# Substitutions in a minibinder for DNA-3-methyladenine glycosylase II

The target is bacterial DNA-3-methyladenine glycosylase II.

Target sequence: MNFNYSKEEEFLIRNDKILSKVITTNGHINFSNKKTDPFDALVGIIISQFISTHAANSIKRKILQKFNEKNFKIKNFKNLNVLEIKKLGLSLNKAKSIQAVIYWVENSSTFKTFYDLDQATREKELLKIFGIGQWSAEMFEMFCIRNKNVFSYGDAALRQAMNQLKMVSESASKVEYEEYATKWSPYKTHACLHLWQMVES

Starting binder sequence: MDLSEYDIEDLAELLRMAVDKGESVGEILAQLSGDQREQVFRRVAEFYRSKDPNLSEFVRRELKAAGLSEEDLREFARVAAGVPRV

Every structure and outcome here is a computed prediction, not a laboratory measurement.

## Mutant 1: glutamate 5 to arginine

The binder's Glu5, in a loop, forms a salt bridge with the target's Lys96. Does arginine here help or harm binding?

Prediction: It harms binding badly. The mutant has no reliable pose, so its contacts cannot be read. Reversing the charge probably turns attraction to Lys96 into repulsion. The starting design remains the current lead.

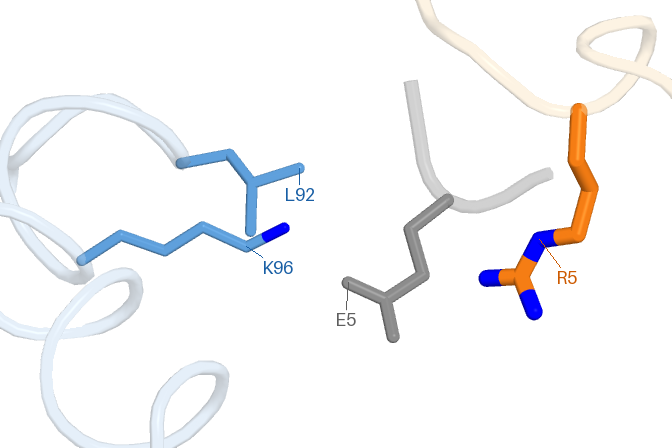
Glutamate 5 to arginine, overlaid on the earlier pose near target Leu92 and Lys96, with the old side chain gray, the new one orange and target residues blue. In every panel, a dashed line is a polar contact in that particular model; the text goes by what most predictions agree on, which may be fewer bonds.

## Mutant 2: arginine 16 to methionine

Arg16, in the binder's first helix, rests against the target's Phe50. Would methionine tighten or loosen the grip?

Prediction: Tighten it. Met16 keeps that contact, and an uncharged, greasy chain plausibly suits the aromatic ring better. Binder Glu13, Asp20 and Lys21 gain contacts with target Lys94, Trp135 and Ile132, respectively, while binder Asp10 slips off target Leu92. This mutant becomes the current lead.

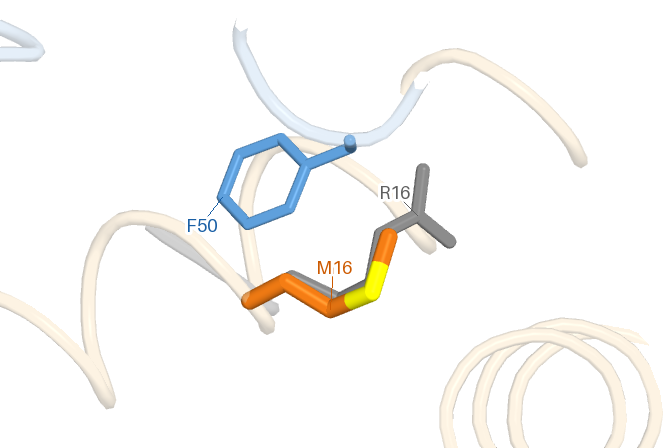
Arginine 16 to methionine, beside target Phe50.

## Mutant 3: glutamate 57 to serine

Glu57, in the binder's fourth helix, only grazes the target's Ser171. Would serine make the binder worse or better?

Prediction: Neither. Ser57 makes no lasting contact, and the old one was probably too marginal to matter. Glu57 stays.

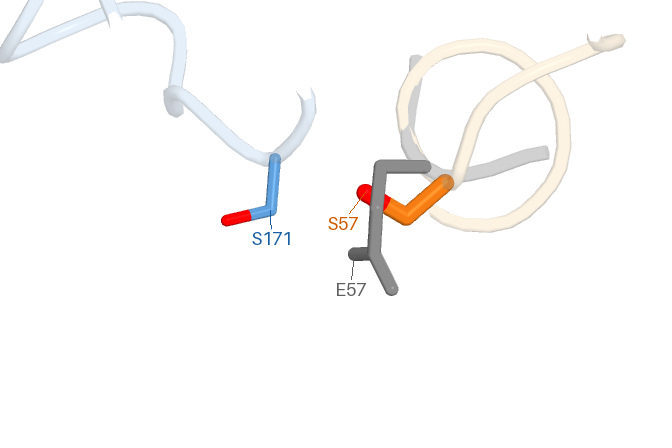
Glutamate 57 to serine, near target Ser171.

## Mutant 4: phenylalanine 58 to glutamate

Next along that helix, binder Phe58 lies against the target's Tyr153 and Arg159. Is glutamate a help or a hindrance?

Prediction: Neither, really. Glu58 still touches Arg159 but leaves Tyr153, and binder Asn54 loses target Glu170. A negative charge near the arginine may offset the lost ring packing, although no salt bridge appears. Phe58 is retained.

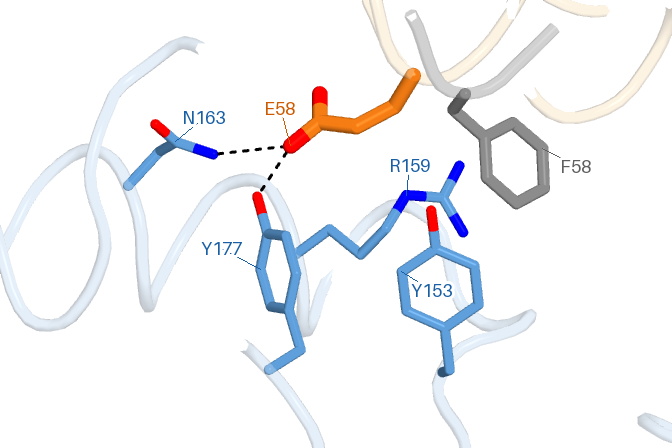
Phenylalanine 58 to glutamate, with target Tyr153, Arg159, Asn163 and Tyr177.

## Mutant 5: leucine 55 to serine

Leu55, also in the binder's fourth helix, has no persistent contact with the target. Does serine strengthen or weaken the hold?

Prediction: It strengthens it. Ser55 makes no steady contact either, so the effect is presumably indirect. Binder Glu5 and Asp10 now pack against target Leu92, and the bridge from Glu5 to target Lys96 shows up again, while binder Asn54 loses target Glu170. Ser55 joins Met16 in the current lead.

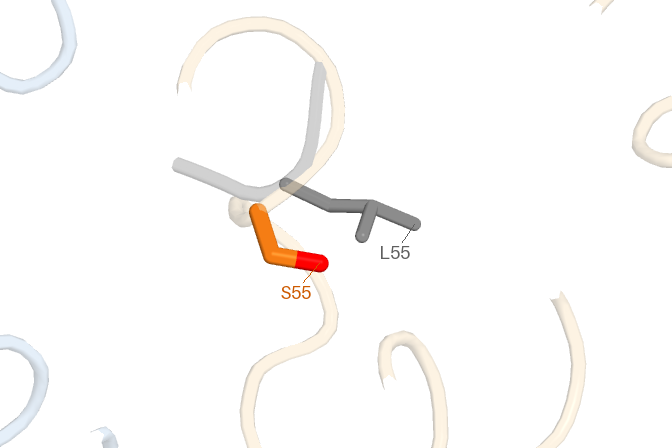
Leucine 55 to serine, with no target residue close enough to draw.

## Mutant 6: glycine 22 to proline

Gly22 sits in the loop after the binder's first helix, clear of the target. Would proline make binding worse or better?

Prediction: Worse. Pro22 is also clear of the target, but its neighbors are disturbed. Binder Asp20 loses its backbone hydrogen bond with target Gln134 and its packing against Trp135, and binder Lys21 trades packing on target Ile132 for Leu127. Proline's rigid ring probably forbids a turn that glycine allows, shifting the helix end. Gly22 stays.

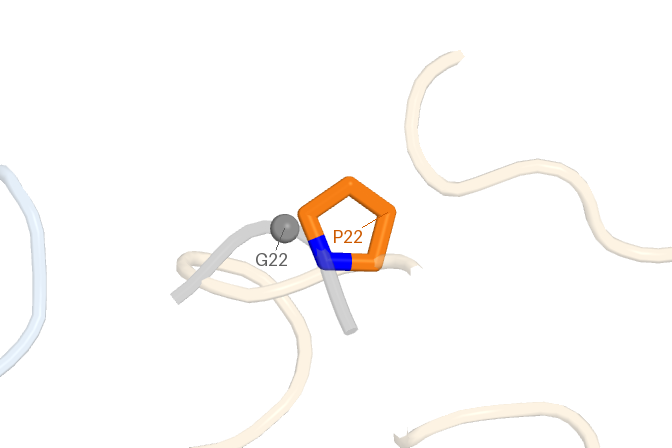
Glycine 22 to proline, with no target residue within drawing range.

## Mutant 7: lysine 21 to arginine, glutamate 57 to aspartate, phenylalanine 58 to glutamate

Binder Lys21 ends the first helix, hydrogen bonding to the backbone of target Leu127, Ile129 and Ile132 and packing against Ile132 and Gly133. Binder Glu57 has no steady partner, and Phe58 touches target Tyr153 and Arg159. Do these substitutions help or harm?

Prediction: They harm binding. Arg21 keeps the hydrogen bonds but packs against target Gly131 in place of Gly133. Asp57 stays unengaged, and Glu58 hydrogen bonds to Tyr153 while leaving Arg159. Binder Asp10 loses target Leu92, and binder Arg61 loses its bond to the backbone of target Ala172.

Glu58 alone was neutral in an earlier lead, so the bulkier Arg21 is a suspect, but the blame cannot be isolated. None of these is kept.

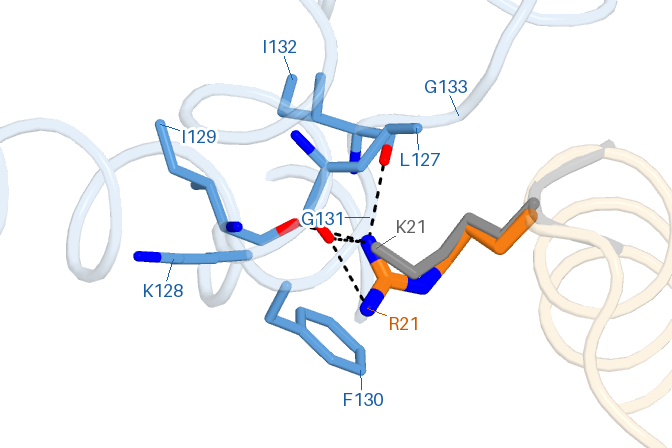
Lysine 21 to arginine, against target Leu127 through Gly133.

## Mutant 8: phenylalanine 47 to tyrosine

From the binder's third helix, Phe47 meets the target's Phe50. Would tyrosine tighten or loosen the grip?

Prediction: Neither, likely. Tyr47 makes the same contact, suggesting that the ring does the work and the hydroxyl is merely tolerated. The current lead is unchanged.

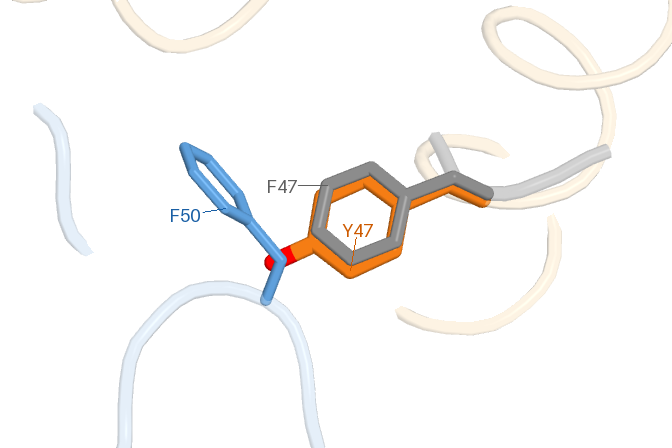
Phenylalanine 47 to tyrosine, next to target Phe50.

## Mutant 9: glycine 26 to threonine, phenylalanine 47 to tyrosine, phenylalanine 58 to tyrosine

Gly26, in the binder's second helix, has no steady target contact. Binder Phe47 touches target Phe50, and binder Phe58 touches target Tyr153 and Arg159. Is the binder worse or better with these substitutions together?

Prediction: Better. Both tyrosines keep the old partners, and Thr26 gains none, so the contacts do not explain the gain. Tyr47 alone was neutral. Threonine might steady the helix by replacing a flexible glycine, or Tyr58 might suit its partly polar surroundings, but neither is tested alone. All three enter the current lead.

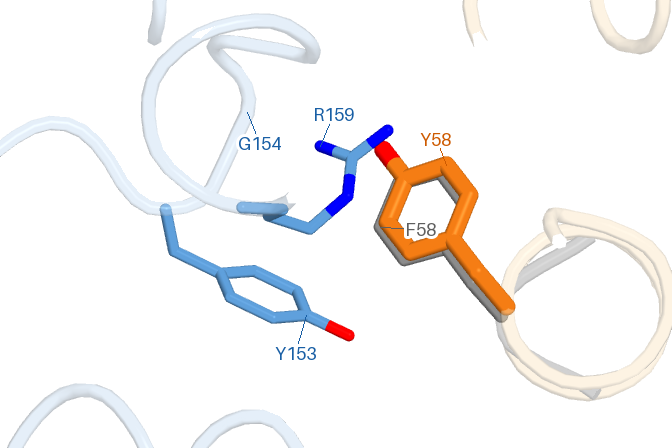
Phenylalanine 58 to tyrosine, with target Tyr153, Gly154 and Arg159.

## Mutant 10: isoleucine 28 to leucine

Ile28, in the binder's second helix, lies outside the interface. Does leucine help or harm binding?

Prediction: Neither. Leu28 is also out of contact, and exchanging similar hydrophobic side chains probably disturbs little. Ile28 remains.

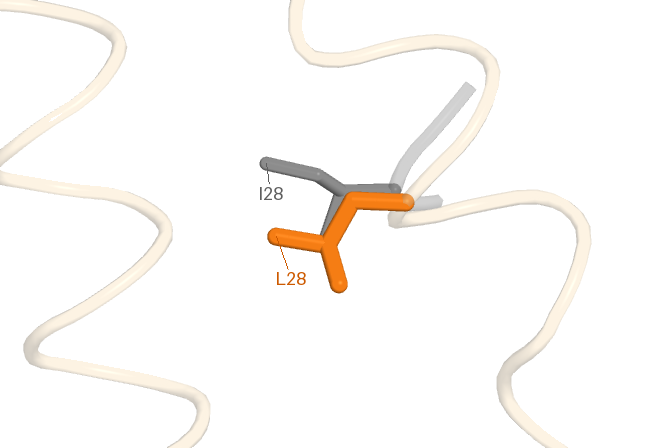
Isoleucine 28 to leucine, with no target residue near enough to show.

## Mutant 11: lysine 21 to leucine

Binder Lys21 bonds to the backbone of target Leu127, Ile129 and Ile132, and packs against Ile132 and Gly133. Would leucine make the grip firmer or looser?

Prediction: Much looser. Leu21 touches only Gly133. Binder Asp20 loses its contact with Gly133 and its backbone bond with target Gln134, and binder Leu14 leaves target Phe130. New salt bridges, from binder Asp7 and Asp10 to target Lys86 and from binder Glu13 to target Lys94, do not compensate.

Lysine's charged tip can donate hydrogen bonds to backbone carbonyls, which leucine's side chain cannot, so the helix probably loses an anchor. Lys21 stays.

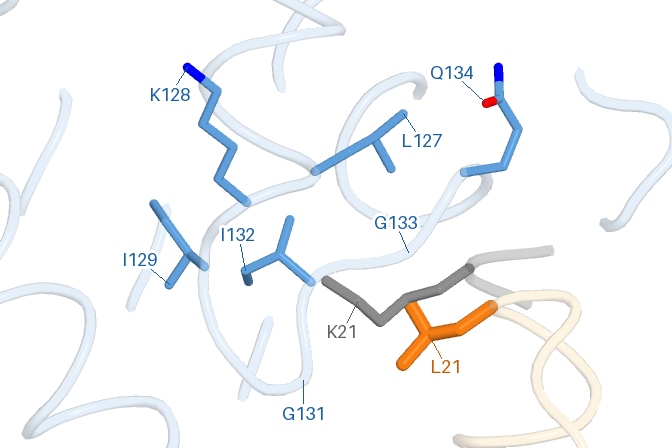
Lysine 21 to leucine, near target Leu127, Ile129, Ile132, Gly133 and Gln134.

## Mutant 12: lysine 51 to glutamine

Lys51, in the binder's third helix, hydrogen bonds to the backbone of the target's Ile51 and leans on its Ala156. Would glutamine make binding worse or better?

Prediction: Neither worse nor better. Gln51 keeps the Ala156 contact without the hydrogen bond, and binder Lys21 adds packing against target Leu127. This lysine's bond appears dispensable, though the current lead keeps it.

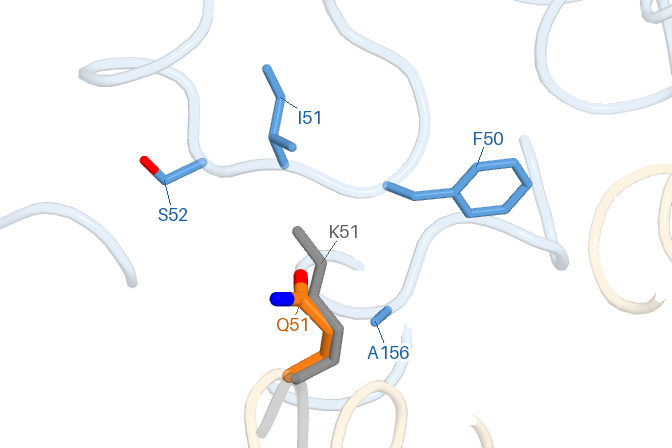
Lysine 51 to glutamine, with target Phe50, Ile51, Ser52 and Ala156.

## Mutant 13: methionine 17 to tryptophan

Met17, in the binder's first helix, nestles among the target's Phe50, Asn93 and Gly131. Does tryptophan help or harm?

Prediction: It harms binding severely. Trp17 keeps Phe50 and Gly131 but exchanges Asn93 for target Phe130. Binder Lys21 loses its bond to the backbone of target Ile132, while gaining packing against Leu127. The large, rigid ring likely fits poorly where a slender methionine can bend, nudging the nearby anchor. Met17 is retained.

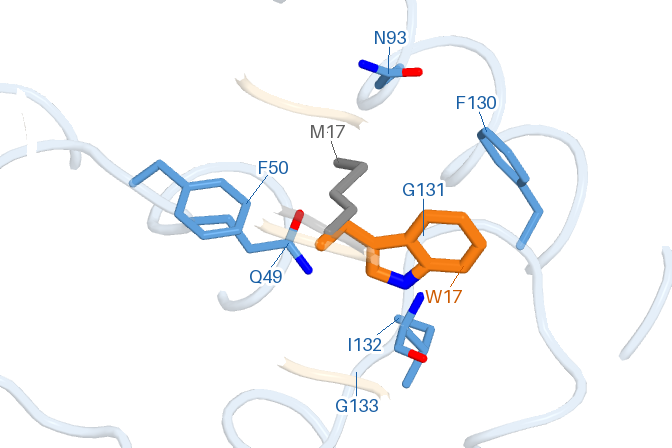
Methionine 17 to tryptophan, among target Phe50, Asn93, Phe130 and Gly131.

## Mutant 14: arginine 37 to leucine, tyrosine 48 to glutamine, glutamate 62 to arginine

Arg37 and Tyr48, in the binder's third helix, make no lasting target contacts. Glu62, in its fourth, brushes the target's Tyr153. Would this combination tighten or loosen the grip?

Prediction: Loosen it. None of the new side chains engages the target steadily. Binder Lys21 stops packing against target Ile132, and binder Lys51 leaves target Ala156. Altered packing or charge within the binder could be responsible, but no single substitution can be blamed. The current lead stands.

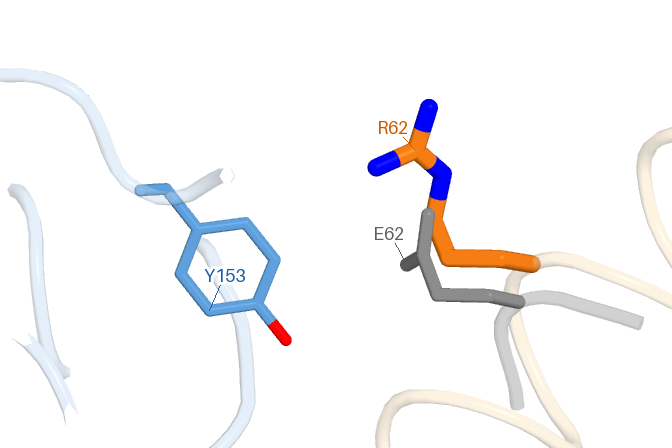
Glutamate 62 to arginine, near target Tyr153.

## Mutant 15: glutamate 38 to arginine

Glu38, in the binder's third helix, has no regular partner on the target. Is binding worse or better with arginine?

Prediction: About the same. Arg38 finds no partner either, which probably explains why this charge reversal matters so little. Glu38 stays.

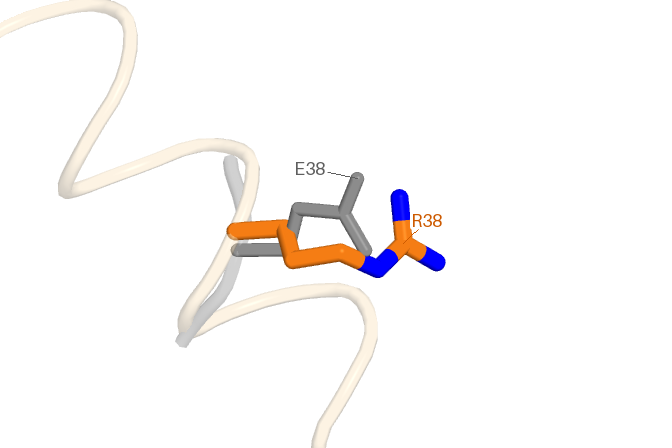
Glutamate 38 to arginine, with no target residue close enough to draw.

## Mutant 16: alanine 18 to leucine

Ala18 shares a helix with binder Met17 and Lys21 but stays off the target. Does leucine help or harm binding?

Prediction: Neither, really. Leu18 also stays off the target, and its extra bulk seems to be accommodated without benefit. Ala18 remains.

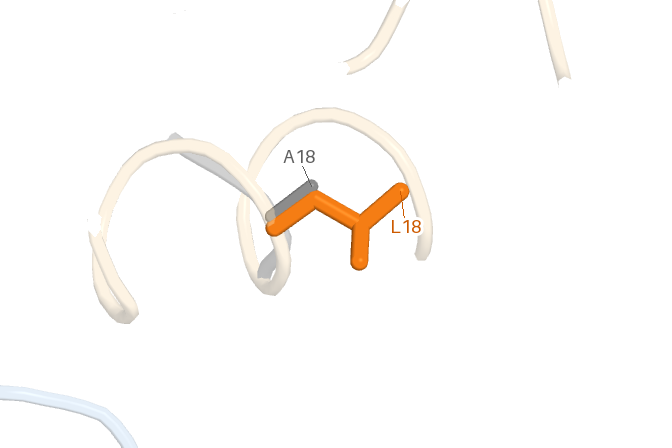
Alanine 18 to leucine, with no target residue within drawing range.

## Mutant 17: lysine 51 to glutamine, glutamate 62 to arginine, leucine 68 to alanine

Binder Lys51 contacts the target's Ile51 backbone and Ala156, binder Glu62 skims target Tyr153, and binder Leu68 sits in a loop outside the interface. Do these substitutions strengthen or weaken the hold?

Prediction: They weaken it. Gln51 keeps only Ala156, Arg62 and Ala68 make no steady contacts, and binder Lys21 gains packing against target Leu127.

Gln51 alone was neutral, pointing to the other substitutions. Both mutants carrying Arg62 fare worse, perhaps because it adds positive charge to the helix facing target Arg159. It is never tested alone, however, and trimming Leu68 could loosen the binder's own packing. None is carried forward.

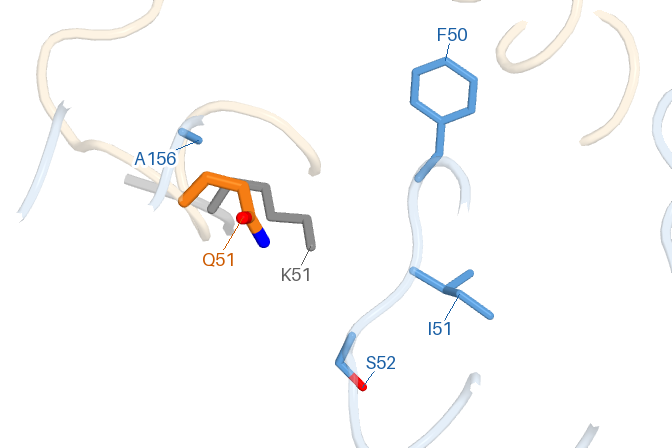
Lysine 51 to glutamine in this combination, with target Phe50, Ile51, Ser52 and Ala156.

## Mutant 18: serine 33 to threonine

Ser33 occupies a binder loop with no sustained target contact. Would threonine make the binder worse or better?

Prediction: Neither. Thr33 is likewise uninvolved, and an added methyl group here probably changes little. Ser33 stays.

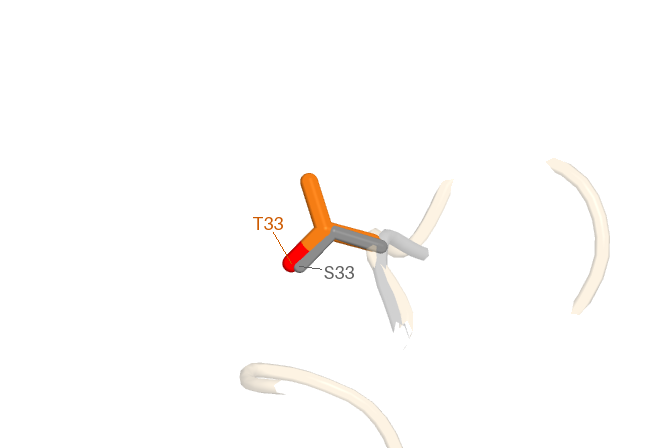
Serine 33 to threonine, with no target residue near enough to show.

## The best design

Mutant 9 is the best overall, carrying arginine 16 to methionine, glycine 26 to threonine, phenylalanine 47 to tyrosine, leucine 55 to serine and phenylalanine 58 to tyrosine. It is predicted to bind far better than the starting design, with a confidently modelled interface.

Final binder sequence: MDLSEYDIEDLAELLMMAVDKGESVTEILAQLSGDQREQVFRRVAEYYRSKDPNSSEYVRRELKAAGLSEEDLREFARVAAGVPRV

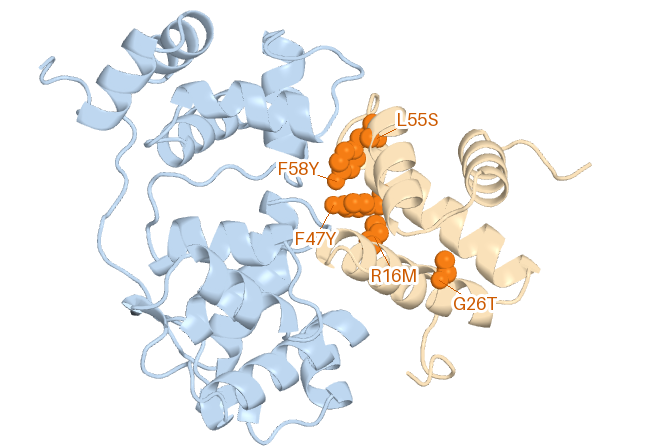
The whole final complex, with the target pale blue, the binder pale orange and the side chains that differ from the start as orange spheres.

## What this target wants from a binder

The binder's first helix carries much of the modelled interface. At its end, the predictions favor Lys21 donating hydrogen bonds to the backbone of target Leu127, Ile129 and Ile132. Beside it, binder Asp20 bonds to the backbone of target Gln134 and Trp135, with flexible Gly22 just beyond.

Around target Phe50, the predictions favor slender, nonpolar methionines at binder positions 16 and 17, with either phenylalanine or tyrosine at 47. Binder Tyr6, Asp10, Glu13 and Leu14 all meet target Asn93, though their preferences are untested.

The periphery looks more forgiving. Binder Tyr58 lies against target Tyr153 and Arg159, but glutamate is tolerated there, as is glutamine at 51. Away from the target, the predictions favor serine over leucine at binder position 55, while most other single substitutions make little difference.

The predictions argue against leucine at binder position 21, tryptophan at 17 and proline at 22. They also disfavor arginine at 5, near target Lys96, even though Glu5's salt bridge is not a steady feature of the final model. Arginine at 21 or 62 deserves caution, but that evidence comes only from combined substitutions.